# Design review: a minibinder against an Aequorivita chagasin domain protein

The target is the proteinase inhibitor I42 chagasin domain-containing protein from Aequorivita.

Target sequence: MSKIKLVTITFTLILFASCAGPYTYKDSGKTVELSVNDVFEIVLEGEPGSGYVWELDEPTSFVRLESISTENESGKDKFIFHFKAVAQGQETIFLEYSKEEAINKNFELKVVVGTLGAVL

Starting binder sequence: DEQWRFLRFMLRYYVLQLLAQFPGDVTEEEAEAMRWYLYYFLREDYGIEVPRERFRELYERILAREERRARRRRRRRRRRRRQ

This is the structural model for those sequences.
């Protein structure tokens, strides 16, 4: 059968993109160092059916939210924020677990974004 | 339905980011320009295709909410600087 010969050996050299994290609720209040173009995830839990959602509370300048995904795992919602460091600088990422105007929890992560690395 | 949740989250994020560039509430012209920009941006960059009327309804709710949040943030910053 030809499929075995066409096993395109995807030489899955896992190209290590520089990935920090994932950061979780226990990491709230920490400071992390990143380089421009680093990607990272913040993963926070919520209660299904409660109406509360995690969301950004403050705008950001040095990191960009690329995407968000949600998963249900073991009866909990997981909110997965996919960020990319896009410019040198430092700021705090503020996330809020809220429903309308009611606030339940907060998350803070200070990020310090350095140069594009020594090699461009 | 997952597509609508994704749209809502990403639209909230982009409205949050855009409003940061204004010293106060946006004008009707600015709000309309932002709506047009975001409609096409999300369609082109995220492949989100929704009827324009439904997008407008969602956008108007999100903009109103994010403007209230932006006003709250500006008040907090002013109090801290003055004290």
């Amino acid at each position: 059968m030809s499929k075995i010969k066409l096993v395109t050996i995807t030489f899955t050299l896992i190209l290590f993109a520089s990935c920090a994290g994932p950061y979780t609720y226990k990491d709230s209040g920490k400071t992390v160092e990143l380089s421009v173009n680093d990607v990272f995830e913040i993963v926070l839990e919520g209660e299904p059916g409660s109406g509360y959602v995690w969301e950004l509370d403050e705008p950001t300048s040095f990191v960009r939210l690329e995407s968000i995904s949600t998963e249900n795992e073991s009866g909990k919602d997981k909110f997965i924020f996919h960020f990319k460091a896009v410019a040198q600088g430092q700021e705090t990422i503020f996330l809020e677990y809220s429903k309308e105007e009611a606030i339940n929890k907060n998350f803070e992560l200070k990020v310090v974004v350095g140069t594009l690395g020594a090699v461009l | 339905d997952e597509q609508w949740r994704f749209l809502r989250f990403m639209l909230r994020y982009y409205v949050l980011q855009l409003l940061a560039q204004f010293p106060g509430d946006v004008t009707e012209e600015e709000a309309e320009a932002m709506r047009w920009y975001l409609y096409y941006f999300l369609r082109e960059d995220y492949g989100i295709e929704v009827p324009r009327e439904r997008f407008r309804e969602l956008y108007e709710r999100i903009l109103a909410r994010e403007e209230r949040r932006a006003r709250r943030r500006r008040r907090r910053r002013r109090r801290r600087r003055r004290q």

All structures and binding effects described here are computed predictions, not laboratory measurements.

## 1. L16S

L16S, in binder helix 1, gives a far poorer predicted binder. The leucine rests against target L56, E58 and P59, where a strand runs into a loop, while the serine mutant cannot be placed reliably. The starting design appears to depend on this nonpolar packing.

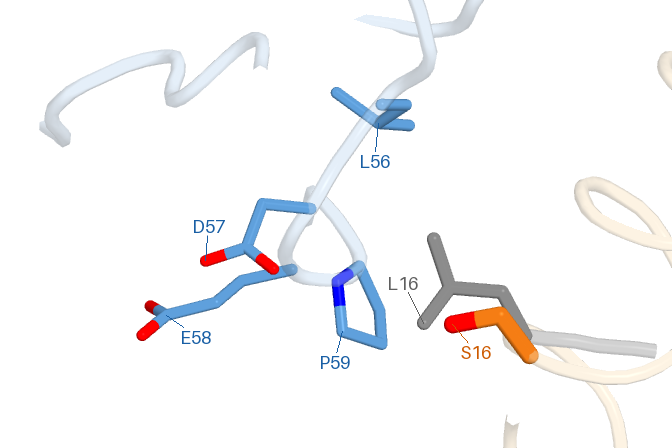
L16S beside target L56, D57, E58 and P59, with the old side chain gray, the new one orange and target residues blue. These views use one predicted model apiece and draw its polar contacts as dashes; only those that persist from model to model count as bonds in the text.

## 2. Y46F

With Y46F in helix 2, the modelled interface deteriorates sharply. The tyrosine hydrogen bonds to the backbone of target E66, which phenylalanine only grazes. Since the ring is retained, the missing hydroxyl is the likely cause.

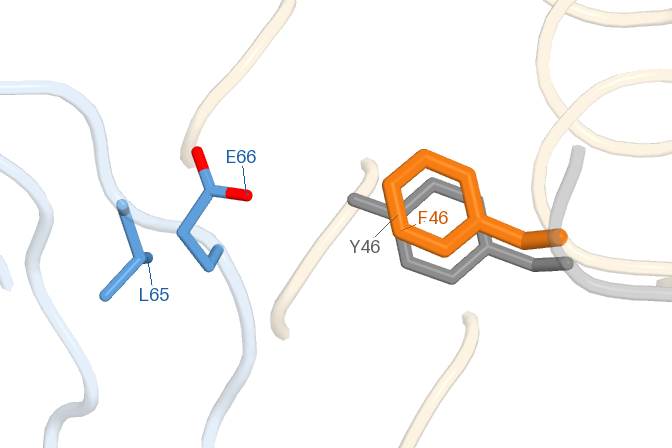
Y46F near target L65 and E66.

## 3. E2P, F9I and L16S

Together, E2P, F9I and L16S in helix 1 have a strongly negative predicted effect. Binder E2 has no stable contact, F9 lies against target V53, I68 and F79, and the mutant finds no dependable position. L16S is already damaging alone and may be explanation enough.

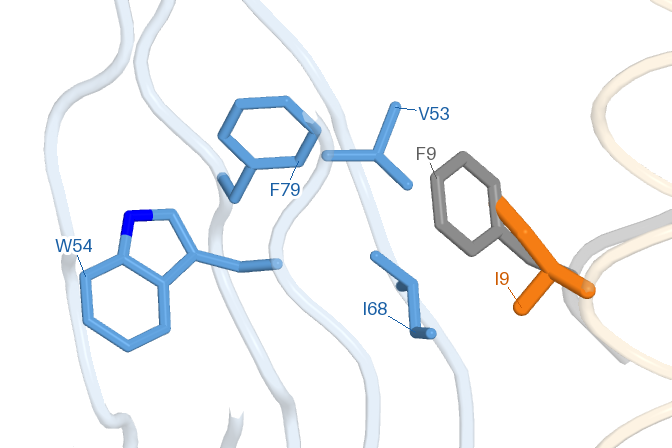
F9I among target V53, W54, I68 and F79.

## 4. L16Y

The L16Y mutant is a much poorer predicted binder. Leucine's fit against target L56, E58 and P59 gives way to an uncertain placement. A large aromatic ring may be too bulky here.

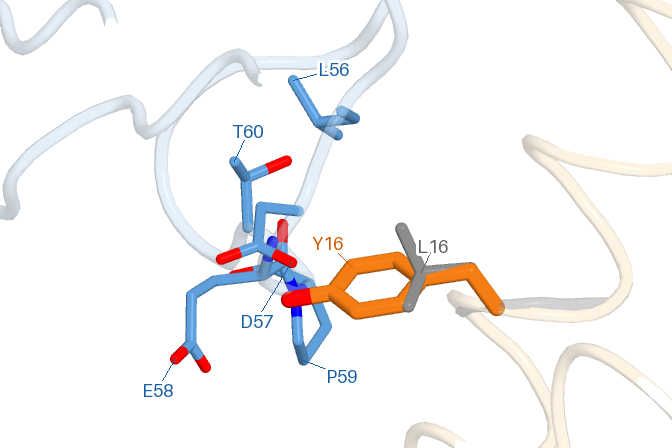
L16Y overlaid on the working design's pose, beside target L56 through T60.

## 5. R5T

R5T in helix 1 leaves predicted binding about the same and is not kept. The arginine only brushes target T70, and threonine makes no lasting contact, so there seems little to lose in this background.

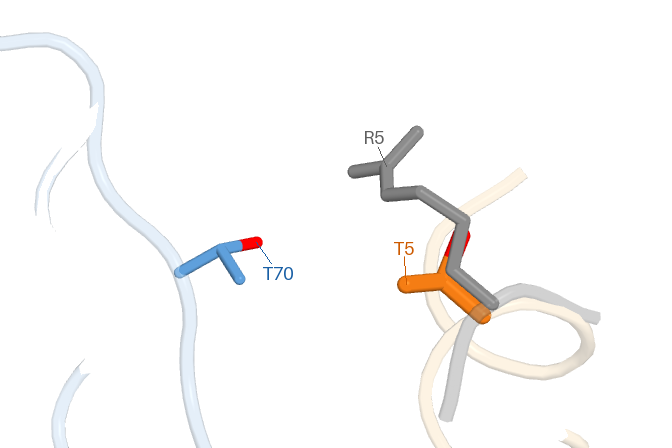
R5T near target T70.

## 6. F9W, Y13F and R77Q

The modelled interface deteriorates severely with F9W, Y13F and R77Q, and no reliable complex emerges. Tryptophan adds bulk opposite target V53, I68 and F79. Y13F removes the hydroxyl that can bond to the backbone of target L65, and R77Q, in helix 3, removes the charge paired with target E58. Any of these could contribute.

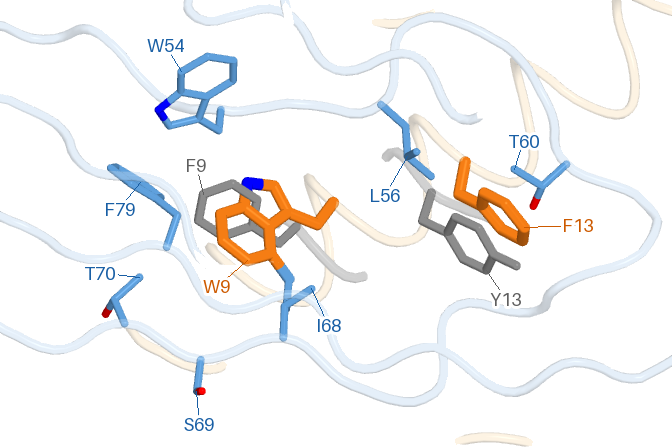
F9W and Y13F with target W54, L56, T60, I68 and F79.

## 7. F9I, R69K and R71A

Combining F9I, R69K and R71A gives a better predicted binder, which becomes the working design. Binder I9 still meets target I68 and F79, while binder R5 and R8 now cover target V53, and R5 gains a salt bridge to target D77. The smaller side chain may let helix 1 settle differently.

In helix 3, K69 keeps the salt bridge to target D57 but gives up arginine's links to target E55, E96 and the L56 backbone. Binder position 71 has no stable contact before or after. Binder E66 no longer sits near the like charge of target E55, and binder R76 loses its pairing with target E58. No single substitution can be credited.

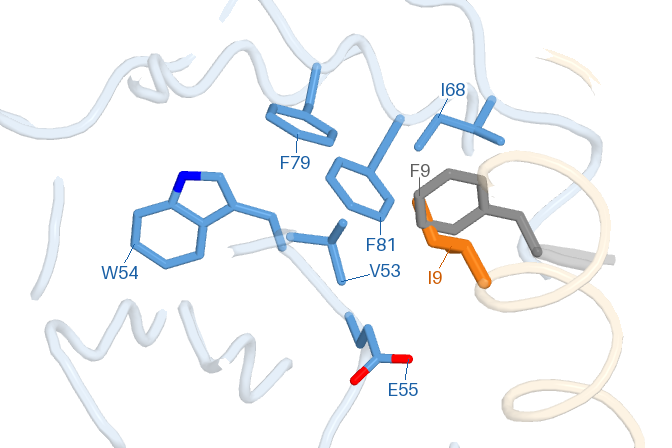
F9I among target V53, I68, F79 and F81.

## 8. R5Q, R8K and L16E

The predicted effect of R5Q, R8K and L16E is strongly negative, with no trustworthy placement. Binder R5 and R8 pair with target D77 and E55, respectively; glutamine drops the charge and lysine shortens the reach. L16E also brings an acid toward target D57 and E58, plausibly adding repulsion.

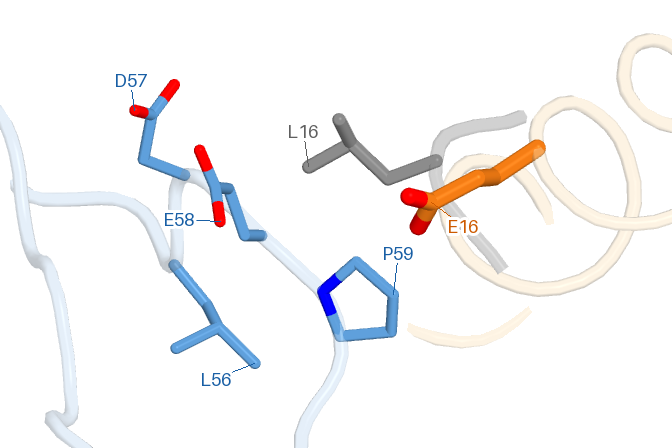
L16E beside target L56 through P59.

## 9. I9L, Y13F and L16N

I9L, Y13F and L16N yield a far poorer predicted binder, whose position is unresolved. They reshape the side chain facing target I68 and F79, remove the hydroxyl facing target L65, and put a polar amide by target L56 and P59. Their effects cannot be separated.

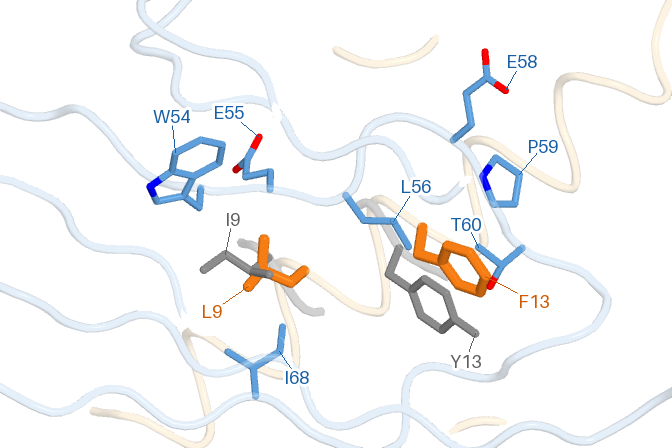
Y13F and I9L with target W54, L56, P59 and I68.

## 10. Q17S

Q17S in helix 1 makes the modelled interface deteriorate greatly. Glutamine lies against target P59 and hydrogen bonds to the backbone of target T60. Serine holds neither contact, probably because it is too short.

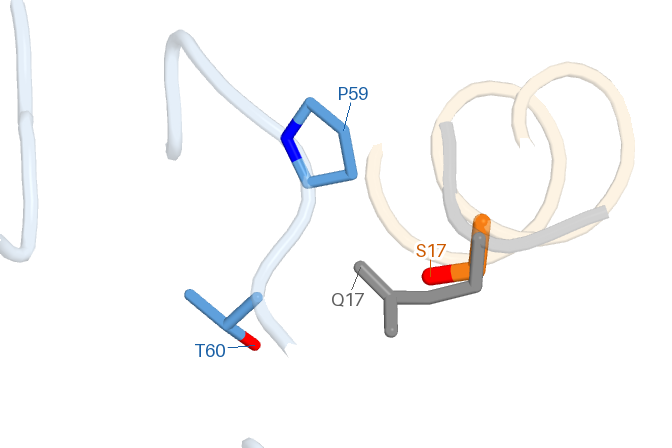
Q17S beside target P59 and T60.

## 11. Y13R

Y13R has a large negative predicted effect. The tyrosine nestles against target L56 and L65 and bonds to the L65 backbone, whereas the mutant has no settled pose. A flexible, charged side chain seems a poor substitute for a ring among these leucines.

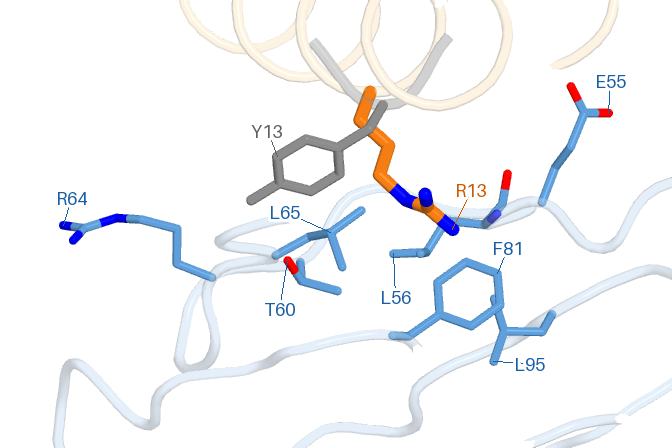
Y13R overlaid on the working design's pose, near target L56, R64, L65 and F81.

## 12. D45R

With D45R in helix 2, the modelled interface improves, and the substitution joins the working design. The aspartate has no steady partner, but arginine forms a salt bridge with target E66. Binder I9 also gains contact with target F81. Turning an acid into a long base near a target glutamate probably explains the gain.

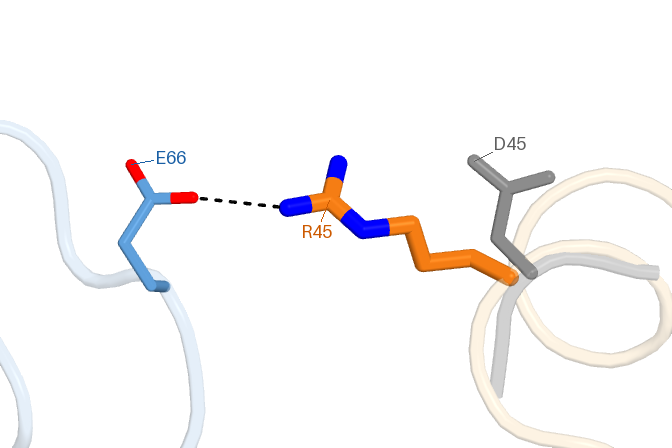
D45R beside target E66.

## 13. I9A, L16I and R45K

The mutant carrying I9A, L16I and R45K is a much poorer predicted binder. Binder I9 reaches target V53, I68, F79 and F81, but alanine reaches only I68. Binder I16 retains target E58 and P59 while losing L56 and D57, and binder K45 fails to hold target E66.

Elsewhere, binder E2 loses target T70, and binder R5 loses target V53 and D77. New contacts from binder F6 to target S67 and binder R73 to the target D57 backbone apparently cannot offset such widespread losses.

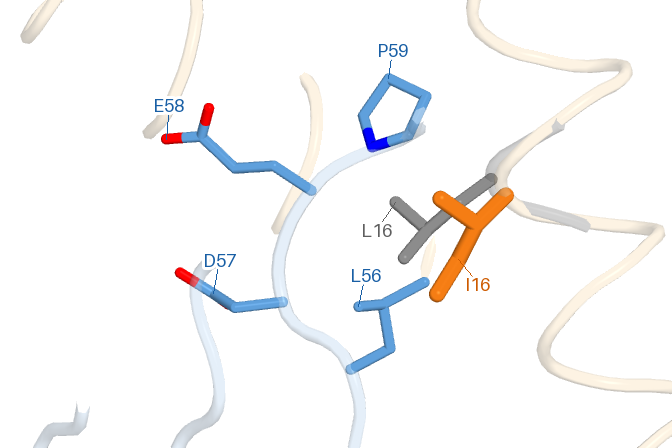
L16I beside target L56 through P59.

## 14. L16S

Applied to the current working design, L16S has a roughly neutral predicted effect and is not kept. Leucine covers target L56 through P59, while serine only skims E58 and P59. Binder I9 loses target F81, but binder K69 and R73 gain packing against target D57 and P59, respectively.

The same substitution is very damaging in the starting design. The substitutions adopted since then seem to make the interface less dependent on this leucine.

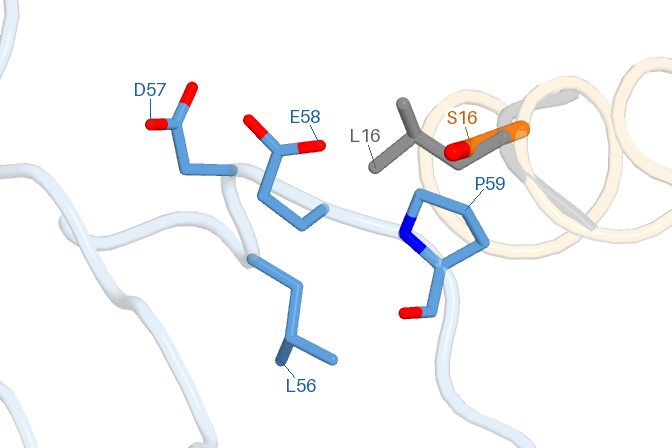
L16S beside target L56 through P59.

## 15. L16K

L16K gives a poorer predicted binder. Lysine lies along target D57, E58 and P59 and adds a hydrogen bond to the D57 backbone, but loses target L56. Binder I9 trades target V53 and F81 for E55, and binder R12 loses its salt bridge to target D57. A positive charge looks suited to this acidic loop, yet it may disturb neighbouring contacts.

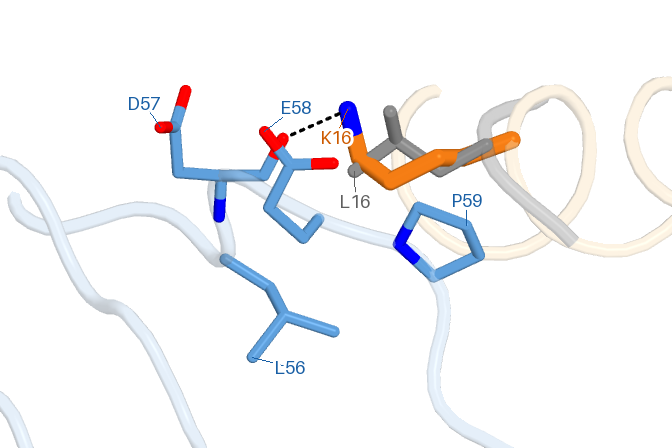
L16K beside target L56 through P59.

## 16. R8H, L16S and Y39F

Under R8H, L16S and Y39F, the modelled interface deteriorates sharply and the pose becomes uncertain. Binder R8 touches target V53 and pairs with target E55, a role that the shorter, mostly neutral histidine would struggle to fill. Binder Y39, in helix 2, has no stable contact, and L16S alone is tolerated here. That makes R8H a suspect, though the combination could be responsible.

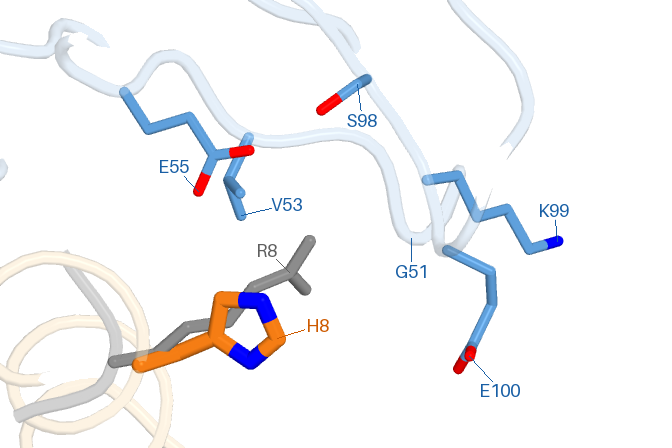
R8H near target V53, E55 and S98 through E100.

## 17. F6L, R12Y and R65Y

F6L, R12Y and R65Y have a strongly negative predicted effect, leaving no dependable complex. In the working design, F6 rests on target I68. Binder R12 pairs with target E55 and D57, and binder R65 with target E55 and E96; both also bond to the target backbone. Uncharged tyrosines cannot keep those salt bridges, a plausible but unisolated cause.

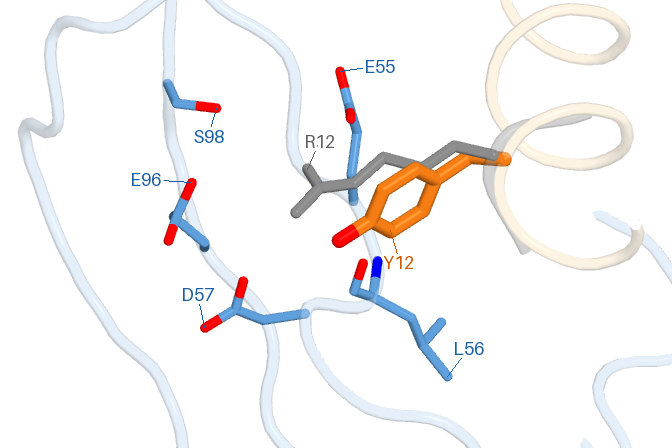
R12Y overlaid on the working design's pose, near target E55, L56, D57 and E96.

## 18. Q3L

Predicted binding is essentially unchanged by Q3L in helix 1, so it is not adopted. Neither side chain engages the target steadily. Binder E2 loses its hydrogen bond to target T70, suggesting that this bond matters little.

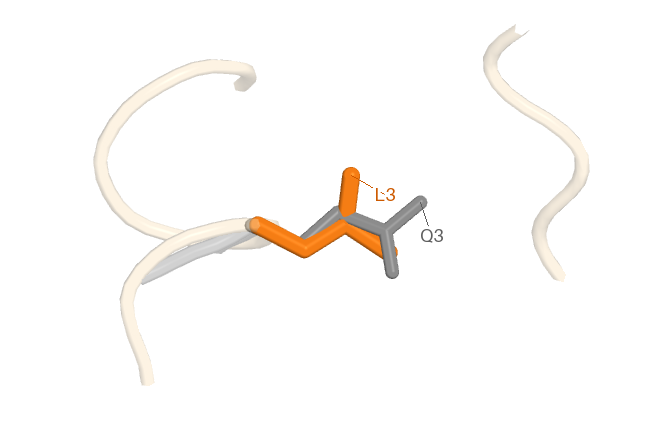
Q3L, with no target residue close enough to draw.

## 19. R12E, A20V and R73F

R12E, A20V and R73F produce a far poorer predicted binder that cannot be positioned with confidence. R12E reverses the charge facing target E55 and D57, A20V adds bulk against target P59, and R73F removes the charge paired with target E58. Lost charge complementarity is a reasonable explanation, although crowding may contribute.

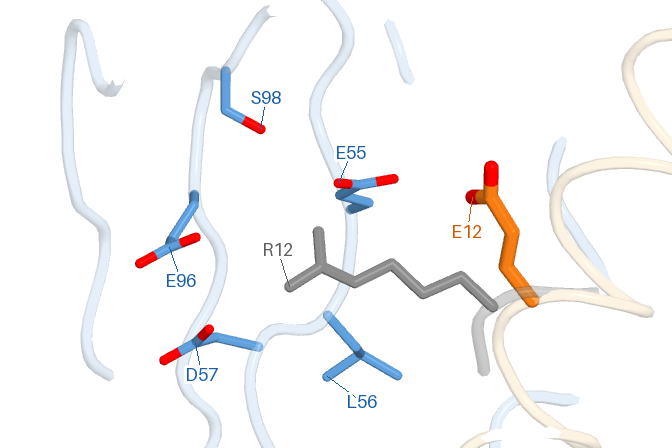
R12E near target E55, L56, D57 and E96.

## The resulting design

The best design is mutant 12, which carries F9I, D45R, R69K and R71A. It is a better predicted binder than the start, with a confidently modelled interface.

Final sequence: DEQWRFLRIMLRYYVLQLLAQFPGDVTEEEAEAMRWYLYYFLRERYGIEVPRERFRELYERILAREERKAARRRRRRRRRRRQ

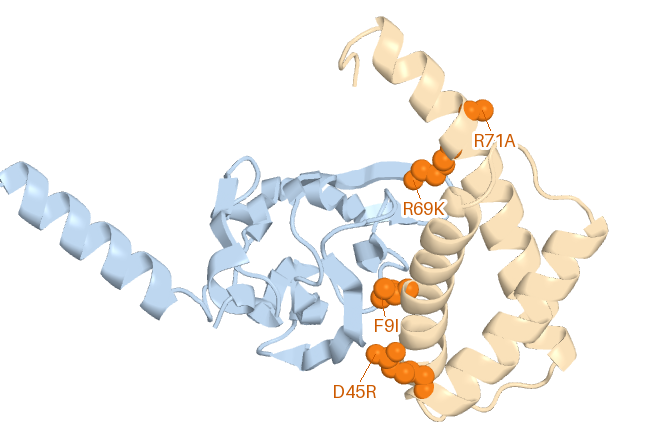
The final complex, with the target pale blue, the binder pale orange and side chains that differ from the start as orange spheres.

## What this target wants from a binder

The predictions favor a helix with a substantial nonpolar side chain at binder position 9, facing target V53, I68, F79 and F81. Isoleucine serves in the best design, though it is never tested alone. Leucine is the safest choice at binder position 16: serine is tolerated in only one background, and lysine and tyrosine both weaken predicted binding.

They also favor side chains that reach the target backbone: binder Y13 to L65, Q17 to T60 and Y46 to E66. The single substitution tried at each is very costly.

Around this core, the predictions favor positive charge facing the target's acids. Binder R45 opposite target E66 has the most direct support. Binder R5, R8, R12, R65, R68, K69 and R73 also form salt bridges, though the value of each bridge is not isolated. On this evidence, avoid stripping those charges, placing acids opposite target E55, D57 and E58, or trimming side chains that bond to the backbone.